Student: The target is the L,D-TPase catalytic domain of YqjB, a putative L,D-transpeptidase from Bacillus subtilis.

Target sequence: PYVIVNKRTNELAVILDNKVEGVYSVATGKTDDLTPEGEFSVTVKAENPYYRKKNIEGGSPDNPLGARWIGFDAKGTDGRIYGIHGTNREESVGKFVSNGCIRMHNDEVVHLFQTIPVGTRVLIT

Starting minibinder: MSELEEFLERLIEILLENFGEEDREFLERLRRIRDPRIIEAFREIYRLFVEDKNFIFGPEELDEDDVEVMERFFRVVRQ

The predicted pose of the binder on its target:
């Protein structure tokens, strides 16, 4: 599989076997430079990620990471800083509001998580 | 103090301030490591926070400057 994120439109497209499987609304960084551009790989996947800084358990409705974490290796990192994830604020999807990560609706990120394995290429433009 | 030793100090400050309260004793011991062994300290941090605890560093919580430090950390441990 292959994932393309368009920061101008806040859309994420999933490509399977050269066909568009789906297009999903996303939130990206509040300024253009916050969400890295380039081609990266998915390196980390976590269900119901724990939000460590404020000790918010995975699966909690208050957890800002939402239902899934799909991390990619932007800027030399290993998928634990930048990622595609769910949200505790569904109304923010479609807006330029994040600190750099890519937010999706929780039900859509669950589907994406099931669809793409570690190693999936992610193009962010 | 070498450039990497200064960087380790900054990384440990970030970890203590944001993620590492329960691991303070561990991090304070790592502060004492100096060249030529400094890379061992970075690898021990990687082992604890990345391999063992599988932290996701909370992108909503890091300042932009702290993100740059964390990016550099991952580059250092991958060498």
């Amino acid at each position: 599989p292959y994932v393309i994120v368009n920061k101008r439109t806040n859309e994420l497209a999933v490509i399977l076997d050269n066909k568009v499987e789906g297009v999903y609304s996303v939130a990206t960084g509040k300024t253009d430079d916050l969400t890295p551009e380039g081609e990266f790989s998915v390196t980390v996947k976590a269900e119901n990620p724990y939000y460590r800084k404020k000790n918010i358990e995975g699966g909690s409705p208050d957890n800002p990471l939402g239902a899934r974490w799909i991390g990619f290796d932007a800027k030399g990192t290993d998928g634990r800083i930048y990622g595609i994830h769910g949200t505790n604020r569904e109304e923010s999807v479609g807006k330029f509001v994040s600190n750099g990560c890519i937010r999706m609706h929780n039900d859509e990120v669950v589907h994406l998580f099931q669809t793409i394995p570690v190693g999936t290429r992610v193009l962010i433009t | 103090m070498s450039e990497l030793e200064e960087f380790l100090e900054r990384l440990i400050e970030i970890l203590l301030e944001n993620f590492g309260e329960e691991d303070r004793e561990f991090l304070e011991r790592l502060r004492r490591i100096r060249d030529p062994r400094i890379i061992e300290a970075f690898r021990e941090i990687y082992r604890l926070f990345v391999e063992d605890k599988n932290f996701i560093f909370g992108p909503e919580e890091l300042d932009e400057d702290d993100v740059e430090v964390m990016e550099r950390f991952f580059r250092v441990v991958r060498q």

All complexes here are modeled, so every binding outcome is a prediction rather than a measurement.

How does the binder fare with Y46->H/V50->D/M70->W?

Tutor: It ranks about the same, so the starting design remains the current lead. Histidine preserves the tyrosine's hydrogen bond to target D78, and tryptophan rests on target I81 as methionine does. Aspartate gives up most of the valine's contact with target R80. Elsewhere, some contacts form and others break, perhaps balancing out.

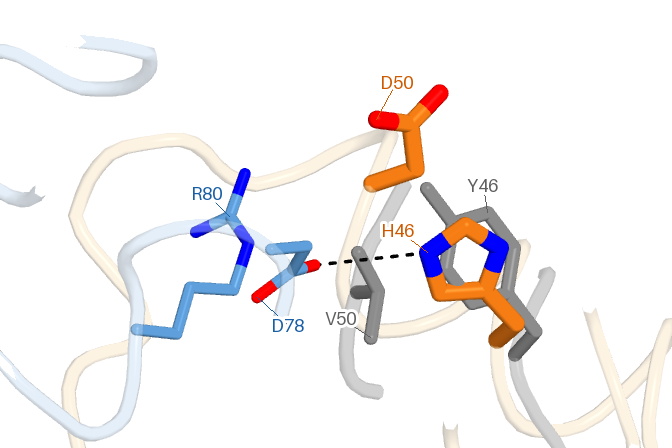
Binder edits Y46->H/V50->D are shown with target D78 and R80, with old side chains gray, new ones orange and target residues blue. These views use one predicted model apiece and draw its polar contacts as dashes; the discussion ignores those that don't recur across predictions.

Student: What about F55->Y/E60->D, in the binder's long loop?

Tutor: This variant is predicted to bind worse. In the current lead, F55 lies against target R52, while E60 forms a salt bridge with target R103 and a backbone hydrogen bond to target N99. The variant cannot be placed reliably, so the fate of those contacts is unknown.

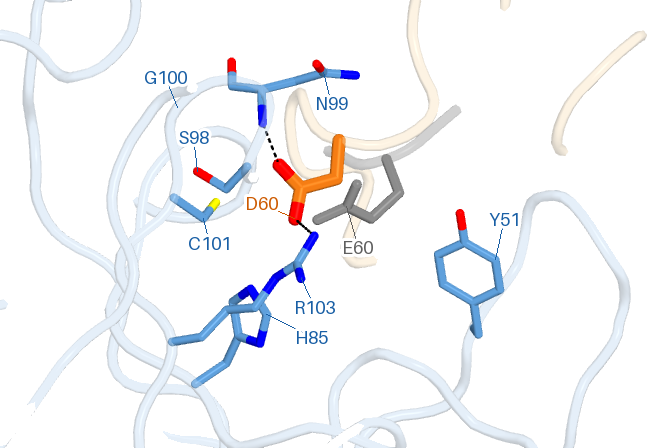
Binder edit E60->D is shown among target Y51, H85, S98 through C101, and R103.

Student: And the pair K53->P/E60->D?

Tutor: The ranking is essentially unchanged, and neither edit is kept. Binder D60, though shorter than glutamate, still reaches target R103 and hydrogen-bonds to target N99. Binder position 53 only skims the target with either residue. Aspartate at 60 thus appears tolerable.

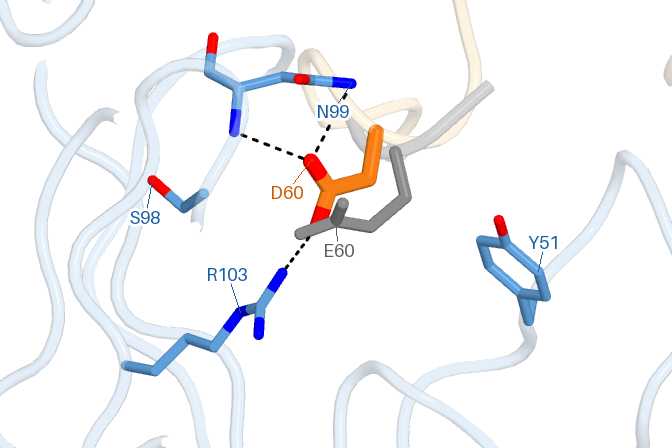
Binder edit E60->D appears beside target Y51, S98, N99 and R103.

Student: What happens with F19->M/E22->D/F55->Y/E60->D?

Tutor: It ranks worse. Besides repeating the earlier loop pair, it alters binder F19, which leans on target K53, and binder E22, which grazes target R52. The modeled complex is too uncertain to explain the drop.

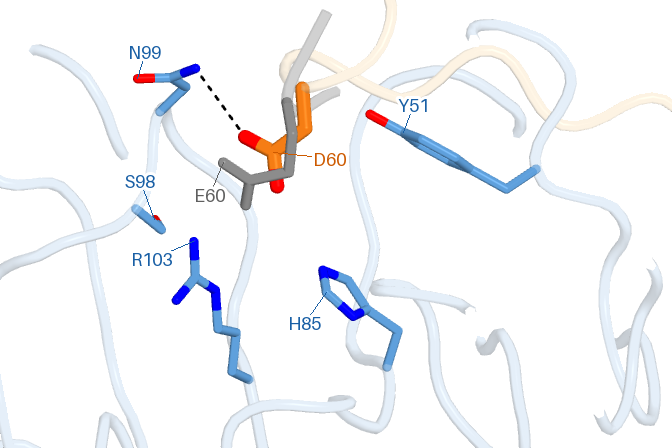
Target Y51, H85, S98, N99 and R103 surround binder edit E60->D.

Student: How about F55->Y/P59->V/E60->D/E61->F?

Tutor: This one is predicted to bind far better and becomes the current lead. Binder P59 rests against target W69 and C101. Valine instead nestles among target I81, Y82, G100 and C101, and its backbone hydrogen-bonds to that of I81. Unlike proline, valine has a backbone NH to donate, which may favor this pairing.

Binder D60 keeps the salt bridge to target R103 and hydrogen-bonds to the target backbone at N99, G100 and C101. Binder F61 trades glutamate's hydrogen bond with target Y51 for broader packing against Y51, P64 and L65, a patch suited to a nonpolar ring. Binder Y55 stays against target R52. Since F55->Y/E60->D alone ranks worse, the edits at 59 and 61 make the difference, though their shares are not separated.

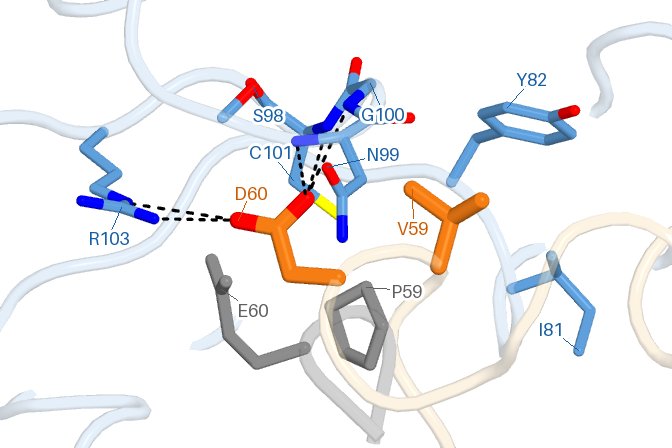
Binder edits P59->V/E60->D are shown with target I81, Y82, S98 through C101, and R103.

Student: From there, what does F19->M/K53->P do?

Tutor: It ranks far better, and both edits are carried forward. In the previous lead, binder K53 sits against target R52, putting like charges together. Proline removes that charge, and its backbone hydrogen-bonds to target R80. Binder E22 gains a salt bridge with target R52, while position 19 has little contact before or after. Relief of repulsion is plausible, and fits the neutral result with K53->P earlier, when the lysine hardly met R52. Still, neither edit is isolated here.

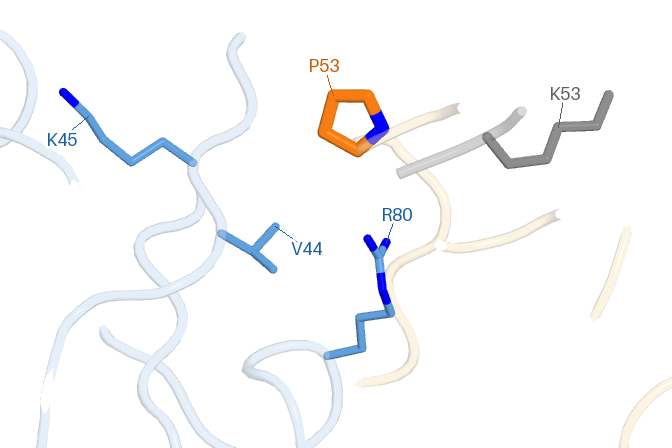
Binder edit K53->P is shown near target V44, K45 and R80, with the old binder laid onto the new pose.

Student: What comes of D52->Q/F61->Y/R78->S?

Tutor: Predicted binding is far worse. Binder Q52 loses the aspartate's backbone hydrogen bond to target R80. Binder S78 still bonds to the backbone of target G76, but lacks arginine's reach across T77 and D78. Binder Y61 keeps the ring contacts and adds a hydrogen bond to the backbone of target P64, so the other two edits look the likelier causes.

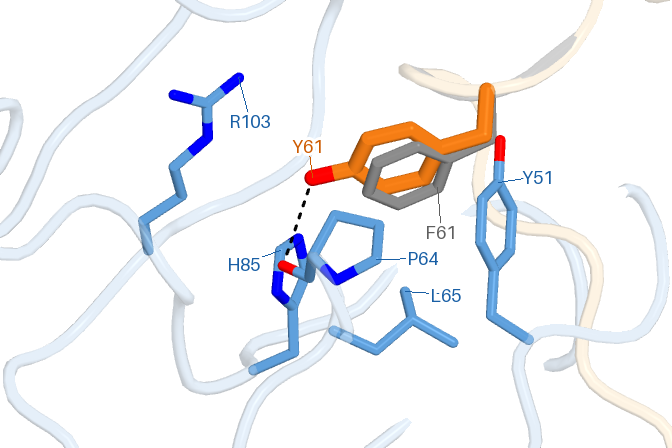
Binder edit F61->Y appears among target Y51, P64, L65, H85 and R103.

Student: And V50->E/N54->Y/Y55->W/F57->W?

Tutor: That variant ranks far worse. Binder N54 hydrogen-bonds to the backbone of target Y50, whereas tyrosine reaches that of target E47. Both tryptophans retain their predecessors' contacts, and binder E50 gains a backbone bond to target R80. However, binder I56 leaves target L65, and binder F61 leaves target H85. The added bulk may unsettle the loop.

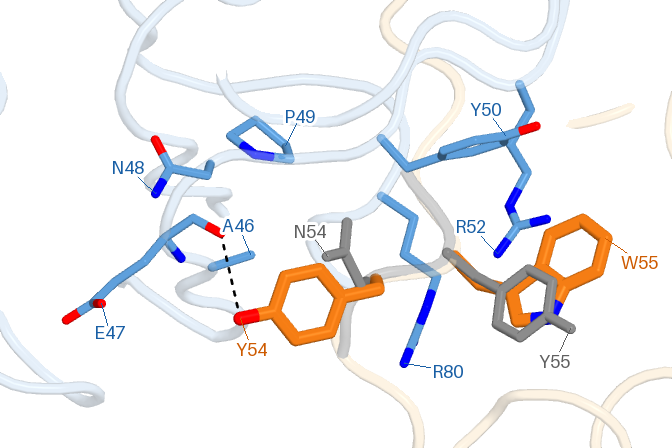
Binder edits N54->Y/Y55->W are shown with target A46 through Y50, R52 and R80.

Student: Where does N18->Q/N54->M/F61->E land?

Tutor: It is predicted to bind far worse than the current lead. Binder Q18 loosens the contact with target K53. Binder M54 still meets target P49 but drops the hydrogen bonds to target Y50 and R52. Binder E61 regains a hydrogen bond to target Y51 while losing L65 and H85, suggesting that a carboxylate covers this patch poorly.

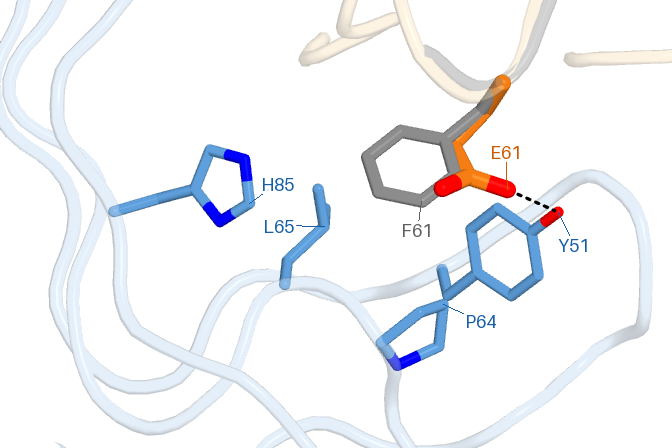
Target Y51, P64, L65 and H85 frame binder edit F61->E.

Student: What is the result of E21->P/F49->I?

Tutor: It probably ranks worse, and is not kept. Binder position 21 has no lasting target contact either way, and I49 keeps the phenylalanine's packing and backbone bond with target R80. Apart from lost packing between binder Y46 and target D78, the contacts explain little. Both edits sit in helices, where proline and beta-branched residues can be unfavorable.

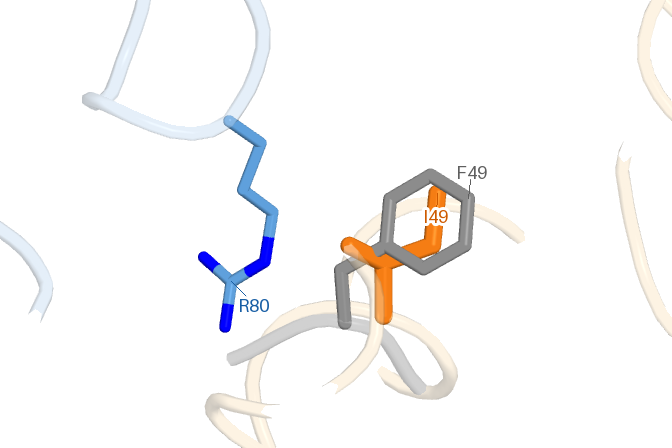
Binder edit F49->I is shown next to target R80.

Student: How does F49->E/D52->E/N54->L/F74->K compare?

Tutor: It ranks far worse, with no dependable model of the complex. In the current lead, F49 lies against target R80, and F74 spans target T77, D78, R80 and I81. Replacing these rings with charges may sacrifice that packing, and leucine lacks the polar side chain of binder N54, but this is inference from the old contacts alone.

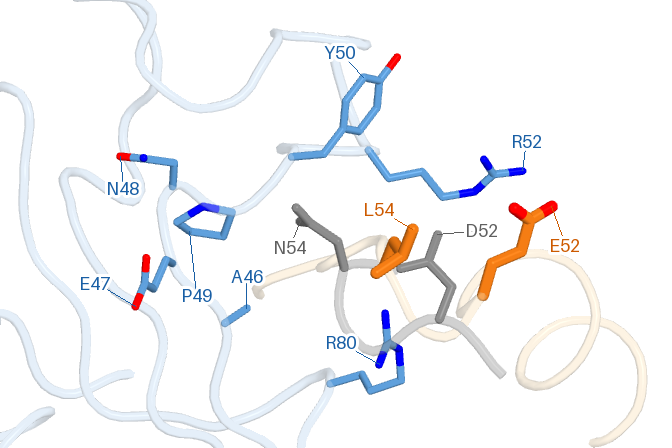
Binder edits D52->E/N54->L appear with target A46 through Y50, R52 and R80.

Student: And if the edits are L48->R/F49->I/D63->E?

Tutor: Then the variant ranks worse. Binder position 48 holds no stable target contact with either residue. Binder I49 still rests on target R80 but loses the backbone bond to it. In the loop, binder E63 gains a salt bridge with target K53, while binder N18, E22 and N54 lose contacts with target K53, R52 and P49, respectively. Together with the earlier F49->I variant, this hints that isoleucine suits position 49 poorly, though neither isolates it.

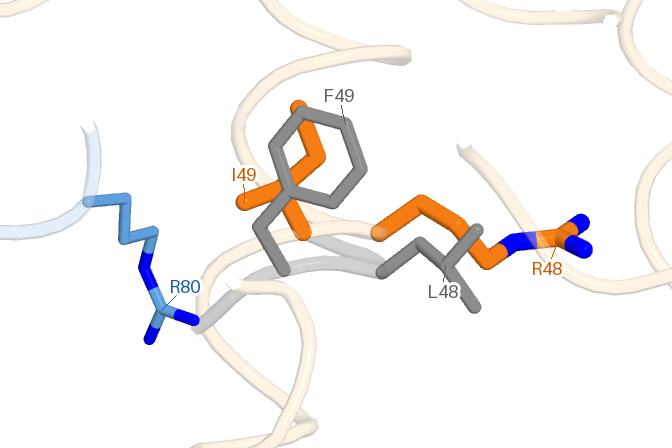
Binder edits L48->R/F49->I are shown with target R80.

Student: What about Y46->H/D52->R/N54->L/I56->Y?

Tutor: This variant is predicted to bind far worse. Binder H46 loses target D78, binder R52 loses the backbone bond to target R80, and binder L54 loses the hydrogen bonds to target Y50 and R52. Binder Y56 stays on target W69 but shifts from L65 to A46. A new positive charge near the target's arginines may add to the cost.

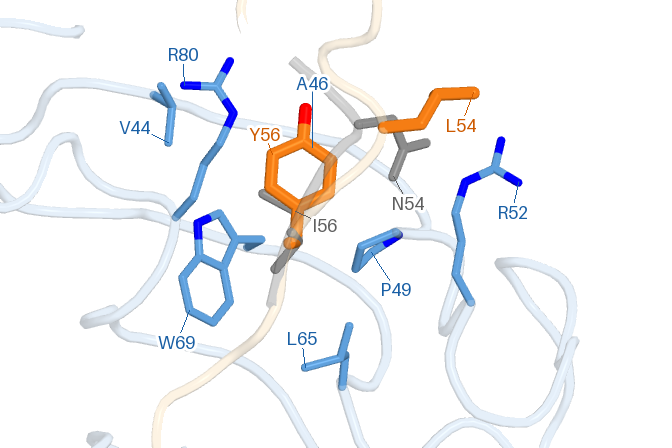
Binder edits N54->L/I56->Y are shown with target V44, A46, P49, R52, L65, W69 and R80.

Student: And L30->M/V59->A?

Tutor: Predicted binding hardly changes, and the current lead stays. Binder position 30 makes no stable target contact. Binder A59 gives up packing against target I81, G100 and C101, yet keeps contact with target Y82 and the backbone bond to I81. That bond may matter more than the size of this small side chain.

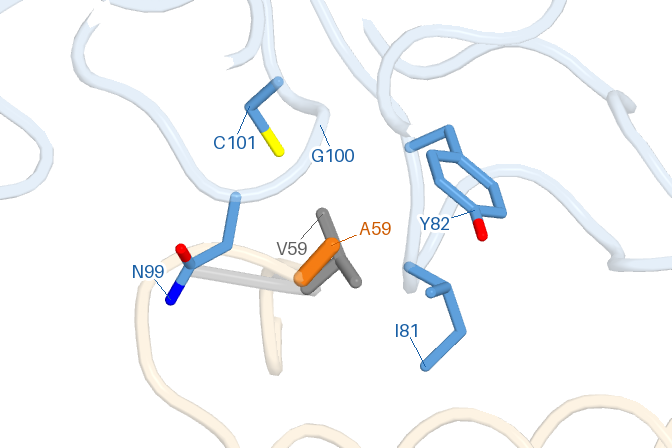
Binder edit V59->A sits beside target I81, Y82, N99, G100 and C101.

Student: What does E17->Y/F49->Q/I56->V/V59->Q give?

Tutor: A far worse ranking, and no trustworthy placement on the target. The edits remove the ring against target R80, shorten the side chain against target L65 and W69, and put a longer polar residue where valine meets target I81 and Y82. Any of these could hurt. Binder E17 has only a glancing contact with target K53 to lose.

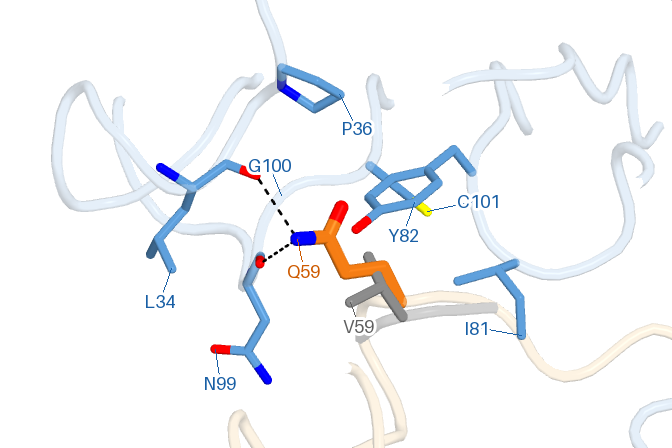
Binder edit V59->Q is shown with target L34, P36, I81, Y82 and N99 through C101.

Student: How does V59->P/F74->R turn out?

Tutor: It is predicted to bind far worse, and its position on the target is unresolved. Proline removes the backbone NH at binder position 59, plausibly breaking the pairing with target I81. Arginine replaces a ring that also covers I81, so either edit could be responsible.

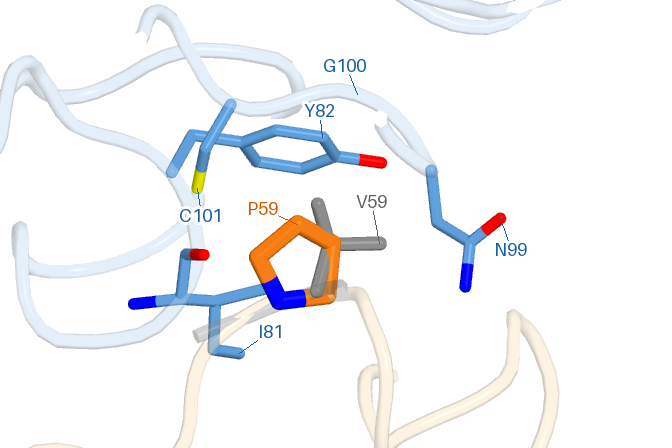
Target I81, Y82 and N99 through C101 flank binder edit V59->P.

Student: What happens with L8->Y/E22->D/D63->E?

Tutor: It ranks better and becomes the current lead. The contacts do not explain why. Binder position 8 has no persistent target contact, position 63 only brushes target K53 with either residue, and D22 actually loses the glutamate's salt bridge to target R52.

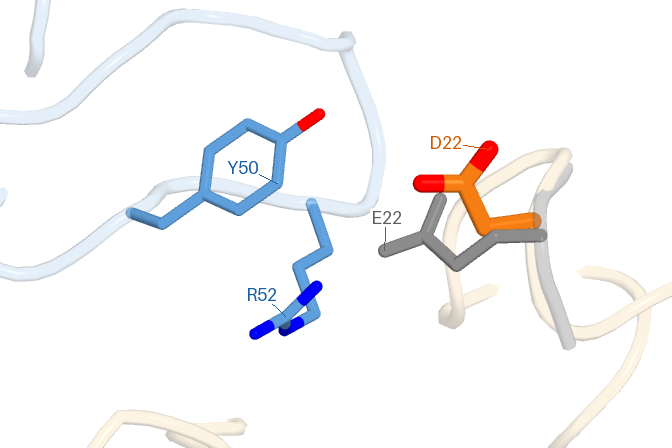
Binder edit E22->D is shown with target Y50 and R52.

Student: And F49->L/V50->E/V59->S/V76->I?

Tutor: It ranks about level with the current lead, so these edits are not adopted. Binder L49 preserves the contacts with target R80, while positions 50 and 76 have little or no target contact either way. Binder S59 keeps the backbone bond to target I81 and exchanges some packing for hydrogen bonds to the backbone of target N99 and C101. Like alanine, serine appears to fit here.

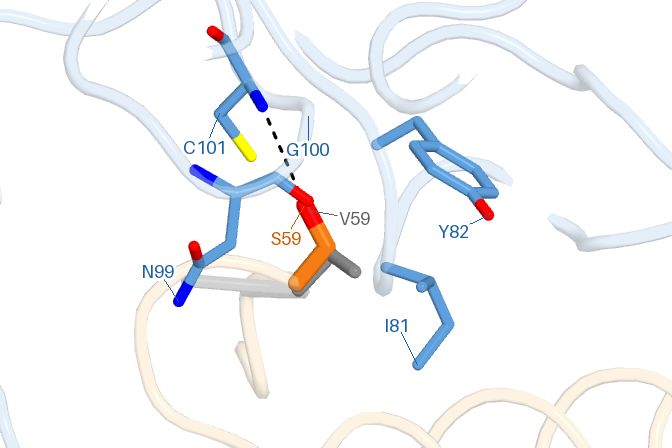
Binder edit V59->S appears with target I81, Y82, N99, G100 and C101.

Student: Which design ranks best overall?

Tutor: The one carrying L8->Y/F19->M/E22->D/K53->P/F55->Y/P59->V/E60->D/E61->F/D63->E. It is predicted to bind far better than the start, with a confidently modeled interface.

Final sequence: MSELEEFYERLIEILLENMGEDDREFLERLRRIRDPRIIEAFREIYRLFVEDPNYIFGVDFLEEDDVEVMERFFRVVRQ

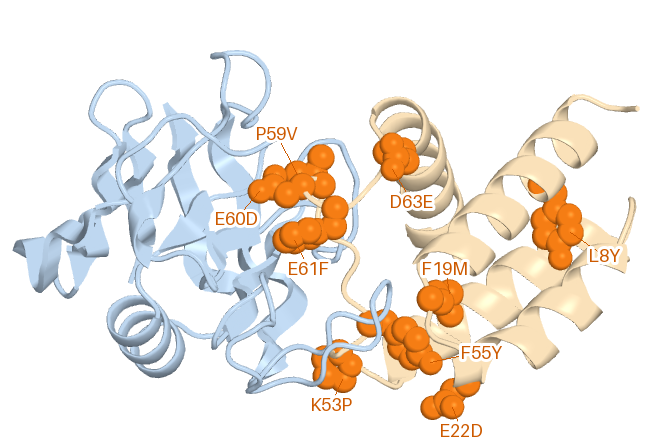
The whole final complex shows the target in pale blue, the binder in pale orange and side chains that differ from the start as orange spheres.

Student: What does this target want from a binder?

Tutor: The predictions favor a loop whose backbone, at binder positions 57 to 59, pairs with target R80 and I81. Position 59 suits a small residue with a free NH, such as valine, alanine or serine. Beside it, the best design uses D60 to engage target R103 and the N99 to C101 backbone, and F61 to cover target Y51, P64, L65 and H85. Binder I56 adds nonpolar contact with target L65 and W69, and binder N54 hydrogen-bonds to target Y50 and R52.

From the helices, the predictions favor phenylalanine or leucine at binder position 49 against target R80, with binder F74 and R78 lying along the target's G76 to I81 loop.

They argue against isoleucine at binder position 49, positive charge at 52 and 53, proline or glutamine at 59, glutamate at 61, positive charge at 74, and replacing N54. Each caution rests on variants with several edits, so none is established for that position alone.